User: The target is 6-phosphogluconolactonase, a eukaryotic enzyme of the pentose phosphate pathway.

Target sequence: MPTVYSFANGDALSSGLNSFVEKVSREAIADHGYLSVAISGGSLPKILSKELAHNKNVDFSKWHMFWADERCVAHDDADSNFLEVKKSLLDHIPQIPKDNIHPIHEAYAKAKDADKAAEEYEDQLKRFFNNQLPSFDLMLLGMGPDGHCCSLFPGHPLLQEHSRWVAPIVDSPKPPPERITLTFPVVNNSKLVVFVTAGDGKKDMVQKIIEEPQHEFPCQRVKPTHGQVYWFIDAAAAAKLRKESCSDYKL

Starting minibinder: MDDDFDDDYDDDDAPSAYELFRRAREEYIRHLFGPGYRISDPDFRRRNRMMRAAVRALRRRGYSYREAGSEVYDMAFLSEEESERSFRELFRRR

In silico complex, binder last:
Amino acid sequence: MPTVYSFANGDALSSGLNSFVEKVSREAIADHGYLSVAISGGSLPKILSKELAHNKNVDFSKWHMFWADERCVAHDDADSNFLEVKKSLLDHIPQIPKDNIHPIHEAYAKAKDADKAAEEYEDQLKRFFNNQLPSFDLMLLGMGPDGHCCSLFPGHPLLQEHSRWVAPIVDSPKPPPERITLTFPVVNNSKLVVFVTAGDGKKDMVQKIIEEPQHEFPCQRVKPTHGQVYWFIDAAAAAKLRKESCSDYKL
Amino acid sequence: MDDDFDDDYDDDDAPSAYELFRRAREEYIRHLFGPGYRISDPDFRRRNRMMRAAVRALRRRGYSYREAGSEVYDMAFLSEEESERSFRELFRRR
């Protein structure tokens, strides 16, 4: 069962998330010398970076950053998840080595060649994880109002992908249509999955995912085999949850 | 985005951009929030085509890809009242 932390507002959510990520980073670095993190786009990078970008207690030189999904566009395109994370976070943490930042292959992305982009990204994962199924220390995911995470949309055939680590999608219902995405085998091999979800437009889906677990929406399919799932949400997104479905976050 | 130029077949009887959006929204809401949601969905491609038709209709009226595509998809999942209000506000941005 996932742990749900509800925060009074966006600032409190950002502060709690900053504290949690600091702890996770410290523990992973103490355990094996680095933090492997995969991140989504959307509103998540700004919520995360508000305090984290200036957090001097985090050793960003030990971070390895990957993307949970990405649009097949240039790295400087407004639709790029890399660009969003660069502006909100990476530009403020020069301590992270450039070789530790693992974006989509730009030439394949610019060509809209989702197949080659996905193959190349899987090769990047193979190199980093020594040809073993990736086990990210931290996976930071958003939730769409339709219950999608990564680029794994309700009803899409990719929800049945069981062997590929990175898959192309060329018919995403939310533009742009060409993307690459981590798949459920990789997501569910993560040590920690943290959903960051804010806003009134999310409340109906949050209620279904947390309180009606039988539906198998994509975010409900996130059940790490040997890990934990946390939800960091604001009061607007939590508005339909019963109080007993939420826990108080303590720094 | 090659599929975005596929609408020449029925121009005489083509629904308005709002009507295309409303039809697509109803199908998505019925699927996601109706009884018996199932992860296997044989109608996914049809619903996706319906939403993309609404996006194409807005694009032909001069709305940007971001306005016509990304915002429209997300607003389908708001309440009916908020969805309609948001769609009307999109037209005001021009």

What is the site like?

Expert: It is mostly loops, including the target's Pro145 to His148, Phe153 to His156, Asp171 to Pro175 and His215 to Phe217, with short helical stretches nearby. All structures and outcomes here are model predictions, untested by experiment.

User: True or false: mutating the binder's leucine 32 to arginine and arginine 66 to serine weakens predicted binding.

Expert: True, it weakens. Leu32, in the first helix, rests against target Asp146, Pro154 and Phe217, whereas arginine finds no stable partner. Ser66, in the third helix, hydrogen-bonds to target Asp79, but the binder shifts and its Tyr37 leaves target Phe217. A charge probably suits that largely nonpolar patch poorly.

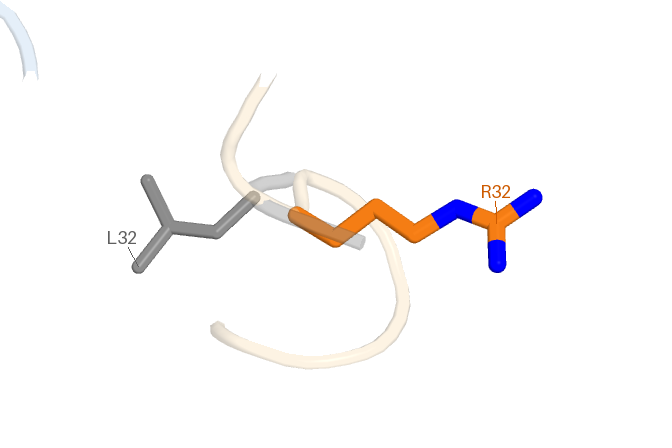
Leucine 32 to arginine, with the old binder overlaid on the new pose, the old side chain gray, the new orange, and no target residue (otherwise blue) near enough to draw. Each close-up shows one of several predicted models, with close polar atoms joined by dashes; some don't hold up in repeat predictions, and the text doesn't count them.

User: Is the candidate with tyrosine 65 to lysine and aspartate 74 to glutamine predicted to bind more strongly?

Expert: No, it appears comparable, so the starting design stays. In the third helix, Tyr65 lies against target Pro175 and Pro176, while lysine only grazes Pro177. Gln74 gives up aspartate's salt bridge to target Lys174. Both contacts seem dispensable, though binder Arg66 settling against target Asp79 may compensate.

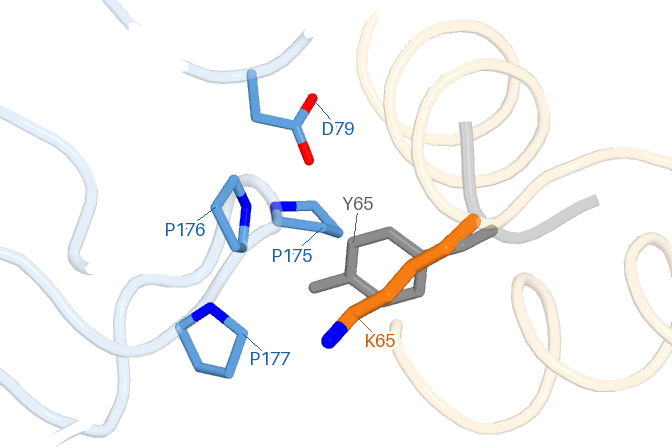
Tyrosine 65 to lysine, with target Asp79 and Pro175 to Pro177.

User: Is predicted binding lower or higher after asparagine 48 to aspartate and phenylalanine 77 to tyrosine?

Expert: Much lower, with no reliable placement of the binder. Asn48, in the second helix, hydrogen-bonds to the backbone of target Asp171, and aspartate lacks its donor group. Phe77, in the third, covers target Pro145 and Asp146, where an added hydroxyl may not fit. Either could be responsible.

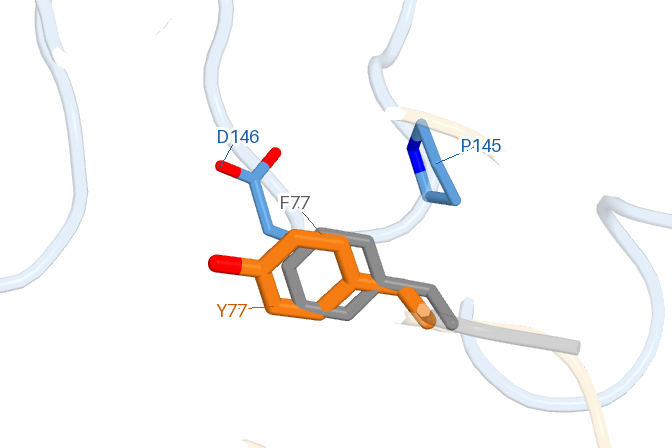
Phenylalanine 77 to tyrosine, with target Pro145 and Asp146.

User: With phenylalanine 44 to leucine and aspartate 74 to threonine, is the binder predicted to be worse than the best design so far?

Expert: Yes, far worse, and its position becomes uncertain. Phe44, in the second helix, lies across target Gly155, His156 and Pro173, a surface leucine may cover poorly. Losing Asp74's salt bridge was tolerated earlier, which points toward the missing ring, although threonine could also unsettle its helix.

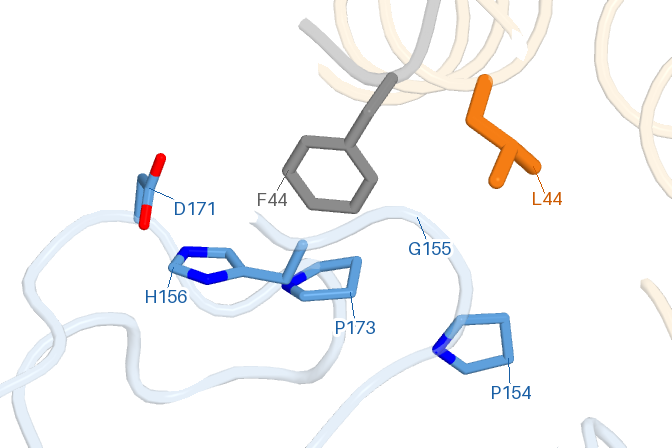
Phenylalanine 44 to leucine, with target Gly155, His156 and Pro173.

User: Is it correct that isoleucine 39 to tyrosine with phenylalanine 44 to isoleucine outperforms the best design so far?

Expert: Incorrect; it is predicted to underperform badly, without a dependable pose. The binder's loop residue Ile39 touches target Leu159 and Arg221, where tyrosine may be too bulky. Position 44 again loses its ring, suggesting an aliphatic side chain is a poor substitute.

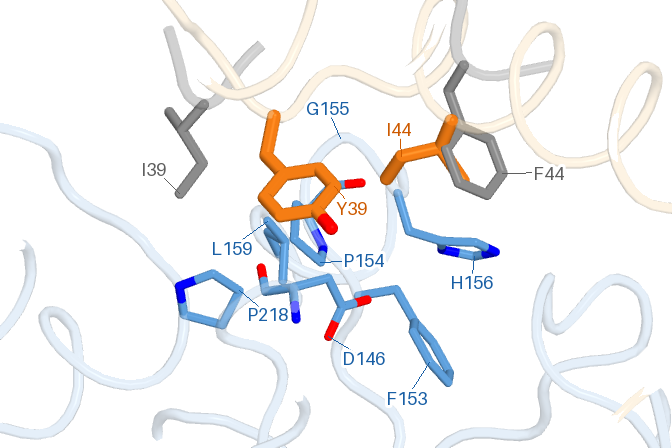
Isoleucine 39 to tyrosine and phenylalanine 44 to isoleucine, overlaid on the earlier pose, with target Phe153 to His156 and Leu159.

User: True or false: isoleucine 39 to phenylalanine with asparagine 48 to phenylalanine makes a weaker binder.

Expert: True, it is predicted to be weaker, and no clear pose emerges. Phe48 cannot reproduce asparagine's hydrogen bond to target Asp171, and Phe39 brings another ring to the spot beside target Leu159. Their effects cannot be separated.

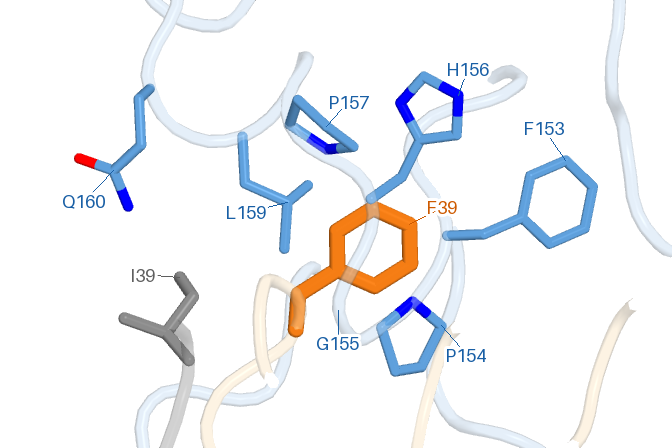
Isoleucine 39 to phenylalanine, overlaid on the earlier pose, with target Phe153 to Pro157 and Leu159.

User: Is the candidate with leucine 32 to isoleucine and tyrosine 73 to aspartate predicted to bind more strongly?

Expert: No, far more weakly, with no trustworthy pose. Tyr73, in the third helix, hydrogen-bonds to target Asp146 and leans on Pro173 and Lys174. Aspartate removes the ring and could repel Asp146. Isoleucine keeps position 32 nonpolar, but its different branching may also cost something.

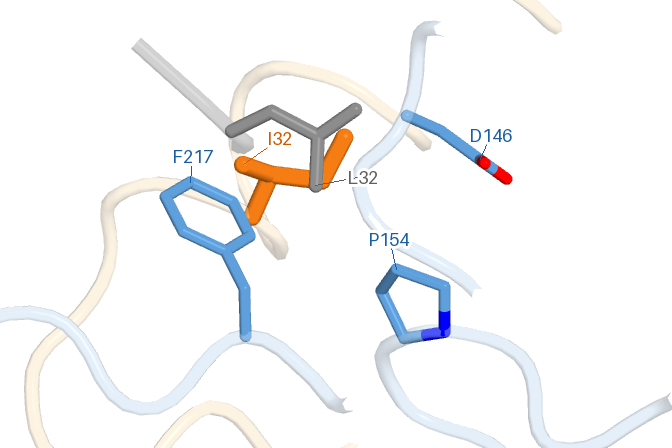
Leucine 32 to isoleucine, with target Asp146, Pro154 and Phe217.

User: Is binding lower or higher after leucine 32 to proline and phenylalanine 33 to tryptophan?

Expert: Lower, in the prediction. Pro32 keeps none of leucine's contacts. Phe33 sits against target Asp204, Met205 and Lys208, whereas tryptophan only brushes Asp146. The binder shifts, perhaps because proline distorts the first helix or tryptophan is too large.

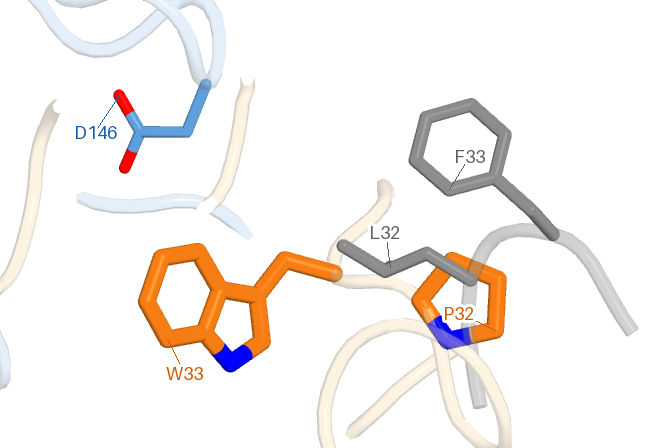
Leucine 32 to proline and phenylalanine 33 to tryptophan near target Asp146, with the old binder overlaid on the new pose.

User: Is the binder worse than the best design so far after asparagine 48 to glutamine and aspartate 74 to valine?

Expert: Yes, it is expected to bind worse. Gln48 preserves the hydrogen bond to target Asp171 and the contact with Pro173. Val74 loses target Pro145 and Lys174, and binder Tyr73 no longer packs against target Asp146. Since glutamine was tolerated at 74, valine's poor fit in helices is a likelier cause than the missing salt bridge.

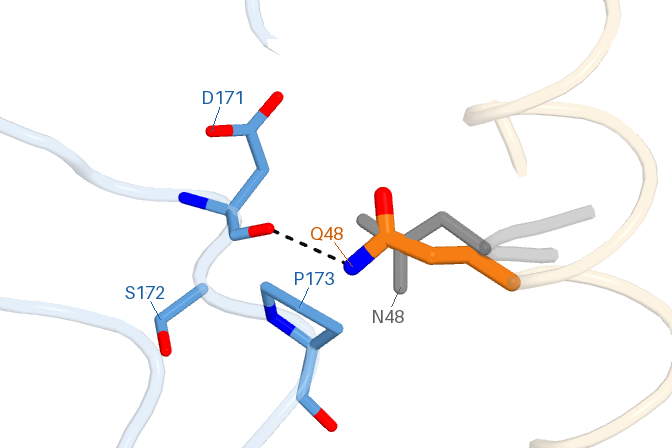
Asparagine 48 to glutamine, with target Asp171, Ser172 and Pro173.

User: Is it correct that aspartate 41 to glutamine with serine 70 to leucine outperforms the best design so far?

Expert: Correct; it is predicted to do so by a wide margin, and both mutations carry forward. In the second helix, position 41 trades target Gly155 for Pro157. In the third, Ser70 hardly reaches target Lys174 and Pro175, while leucine nestles against both, plausibly burying the proline ring and lysine's hydrocarbon stem. Binder Ile39 also moves onto target Pro154 and Gly155. Neither mutation can take sole credit.

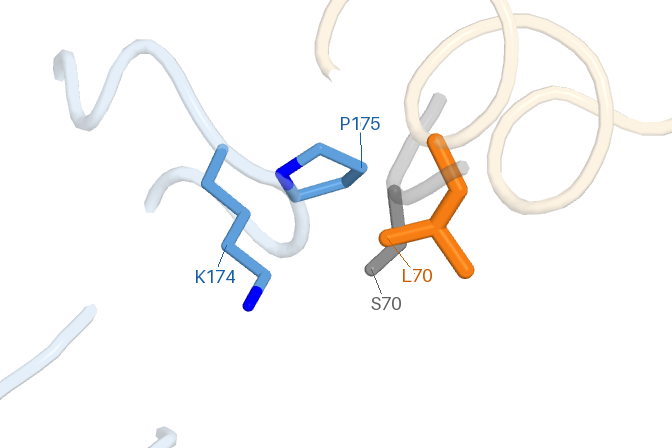
Serine 70 to leucine, with target Lys174 and Pro175.

User: True or false: glutamine 41 to glutamate with arginine 66 to alanine weakens predicted binding.

Expert: True, it weakens. Glu41 still touches target Pro157. In the best design so far, Arg66 forms a salt bridge with target Asp79; alanine loses it, and binder Leu70 comes off target Lys174 and Pro175. The arginine may steady the third helix, though the new charge at 41 could also matter.

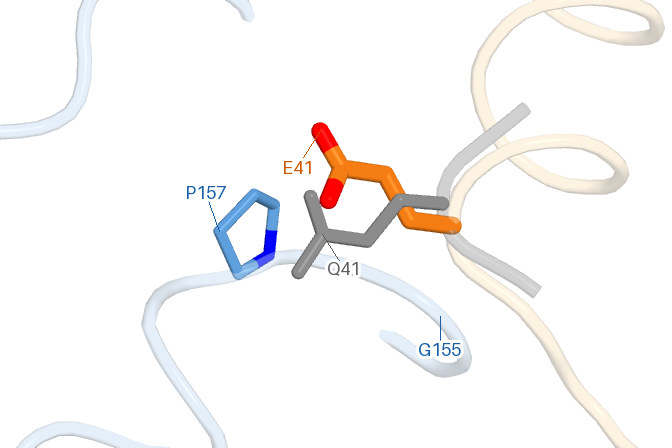
Glutamine 41 to glutamate, with target Gly155 and Pro157.

User: Is the candidate with histidine 31 to threonine and asparagine 48 to glutamine predicted to bind more strongly?

Expert: Yes, and it becomes the best design so far. Position 31, in the first helix, has no lasting target contact either way. Gln48 retains asparagine's contacts, while binder Arg47 gains a hydrogen bond to the backbone of target Pro154. The source of the gain is unclear, but it casts further suspicion on Val74 in the earlier Gln48 candidate.

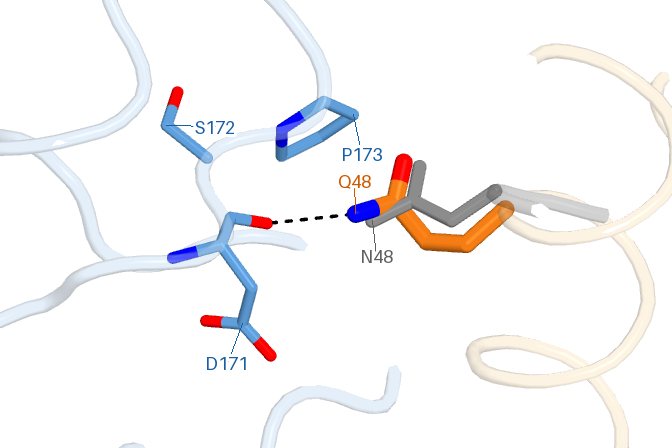
Asparagine 48 to glutamine, beside target Asp171 to Pro173.

User: Is predicted binding lower or higher after tyrosine 73 to lysine and phenylalanine 77 to tryptophan?

Expert: Far lower, and the binder cannot be placed with confidence. Tyr73 now hydrogen-bonds to target Asp146 and His148 while touching Pro145, Pro173 and Lys174. Flexible lysine is unlikely to replace all that, and tryptophan may crowd Phe77's seat on target Pro145 and Asp146.

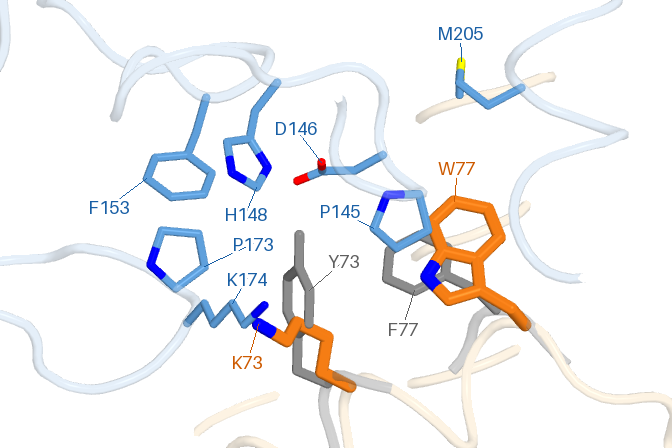
Tyrosine 73 to lysine and phenylalanine 77 to tryptophan, overlaid on the earlier pose, with target Pro145, Asp146, His148 and Pro173.

User: Is the binder worse than the best design so far after isoleucine 39 to phenylalanine and arginine 66 to glutamine?

Expert: Yes, it is modelled as much worse. Ile39 here touches target Pro154 and Phe217, while phenylalanine lies against Gly155 and Leu159 instead. Gln66 loses the salt bridge to target Asp79. Both changes may hurt, and binder Asp74 regaining its bridge to target Lys174 does not make up for them.

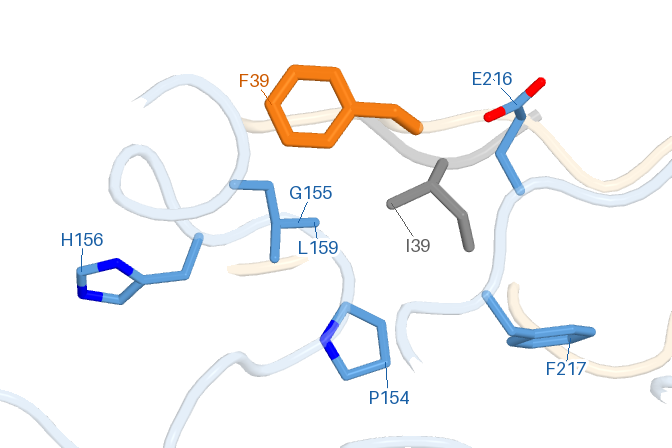
Isoleucine 39 to phenylalanine, with target Pro154, Gly155, Leu159 and Phe217.

User: Is it correct that leucine 32 to glutamate with arginine 45 to glycine outperforms the best design so far?

Expert: Incorrect; it is predicted to fall far short. Glu32 abandons target Asp146, Pro154 and Phe217, only skimming Lys208 and His215, which again suggests this patch favors leucine. Arg45 scarcely meets target Pro157, so glycine loses little contact, but it may loosen the second helix.

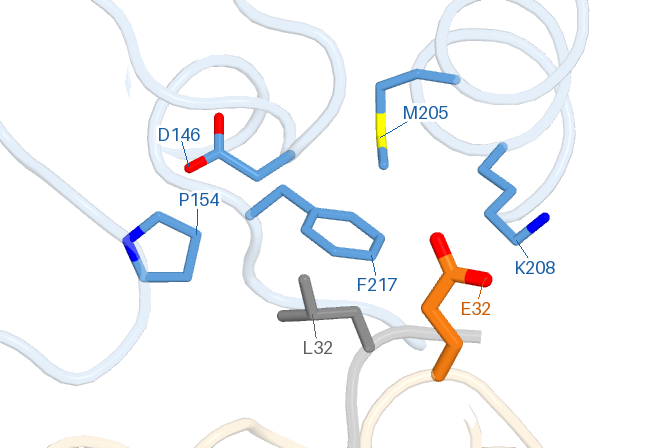
Leucine 32 to glutamate, with target Asp146, Pro154, Lys208 and Phe217.

User: True or false: proline 15 to glutamate with proline 42 to glutamate makes a weaker binder.

Expert: False, it is predicted to be stronger, and becomes the best design so far. Neither position holds a steady target contact before or after, so contacts do not explain the gain. Glutamate might stabilize the first and second helices, where these residues sit.

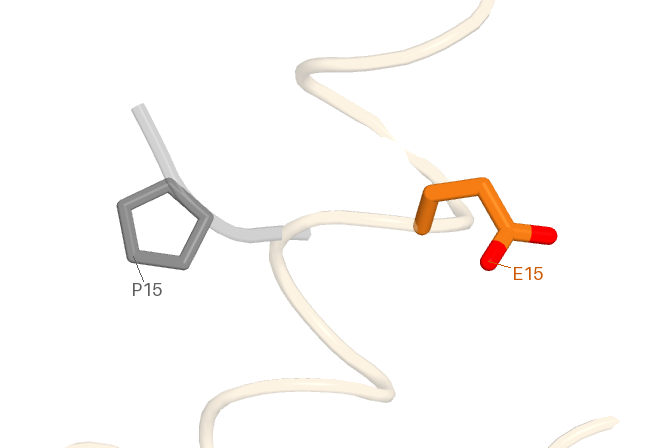
Proline 15 to glutamate, with the old binder overlaid on the new pose and no target residue near enough to draw.

User: Is the candidate with leucine 70 to methionine and phenylalanine 77 to leucine predicted to bind more strongly?

Expert: No, much more weakly. Met70 keeps target Lys174 and Pro175, but Leu77 holds only Pro145, losing Asp146. Binder Tyr37 also leaves target His215 and Phe217. The missing ring seems the likelier cause, though methionine may contribute.

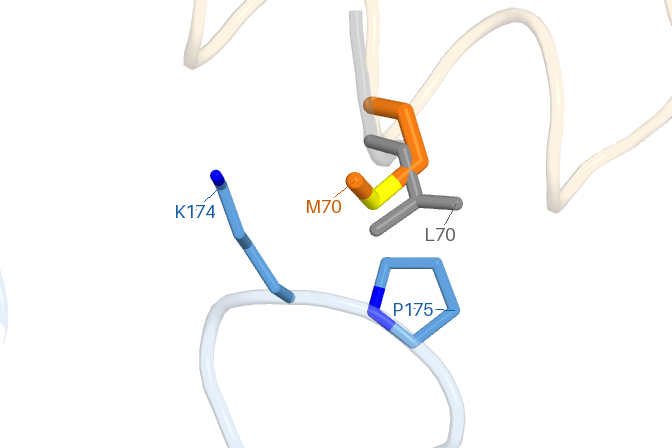
Leucine 70 to methionine, with target Lys174 and Pro175.

User: Which design is best overall, and what does this target want?

Expert: The best carries Glu15, Thr31, Gln41, Glu42, Gln48 and Leu70, and is predicted to bind far better than the start.

Final sequence: MDDDFDDDYDDDDAESAYELFRRAREEYIRTLFGPGYRISQEDFRRRQRMMRAAVRALRRRGYSYREAGLEVYDMAFLSEEESERSFRELFRRR

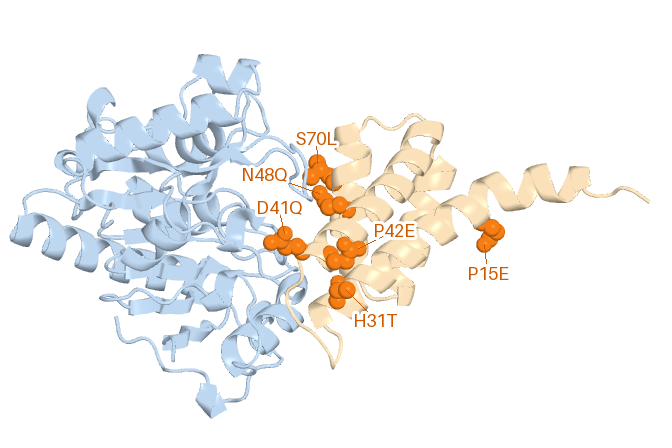
The final complex, with the target pale blue, the binder pale orange and the changed side chains as orange spheres.

The predictions favor nonpolar side chains against the target's proline-rich loops: Leu32 on Pro154 and Phe217, Ile39 on Pro154, Phe44 on Gly155, His156 and Pro173, Leu70 on Lys174 and Pro175, and Phe77 on Pro145 and Asp146. Binder Phe33 and Tyr37 cover target Met205 and Phe217, respectively.

They also favor matched polar groups: Tyr73 hydrogen-bonding to target Asp146, Arg66 pairing with target Asp79, Arg47 reaching the target's Pro154 backbone, and an amide at 48 for its Asp171 backbone. Neutral Gln41 lies against target Pro157.

They disfavor charge or proline at binder position 32, rings at 39, branched valine or threonine at 74, and replacing the aromatics at 44, 73 and 77. Because the mutations come in pairs, each single-position preference remains an inference.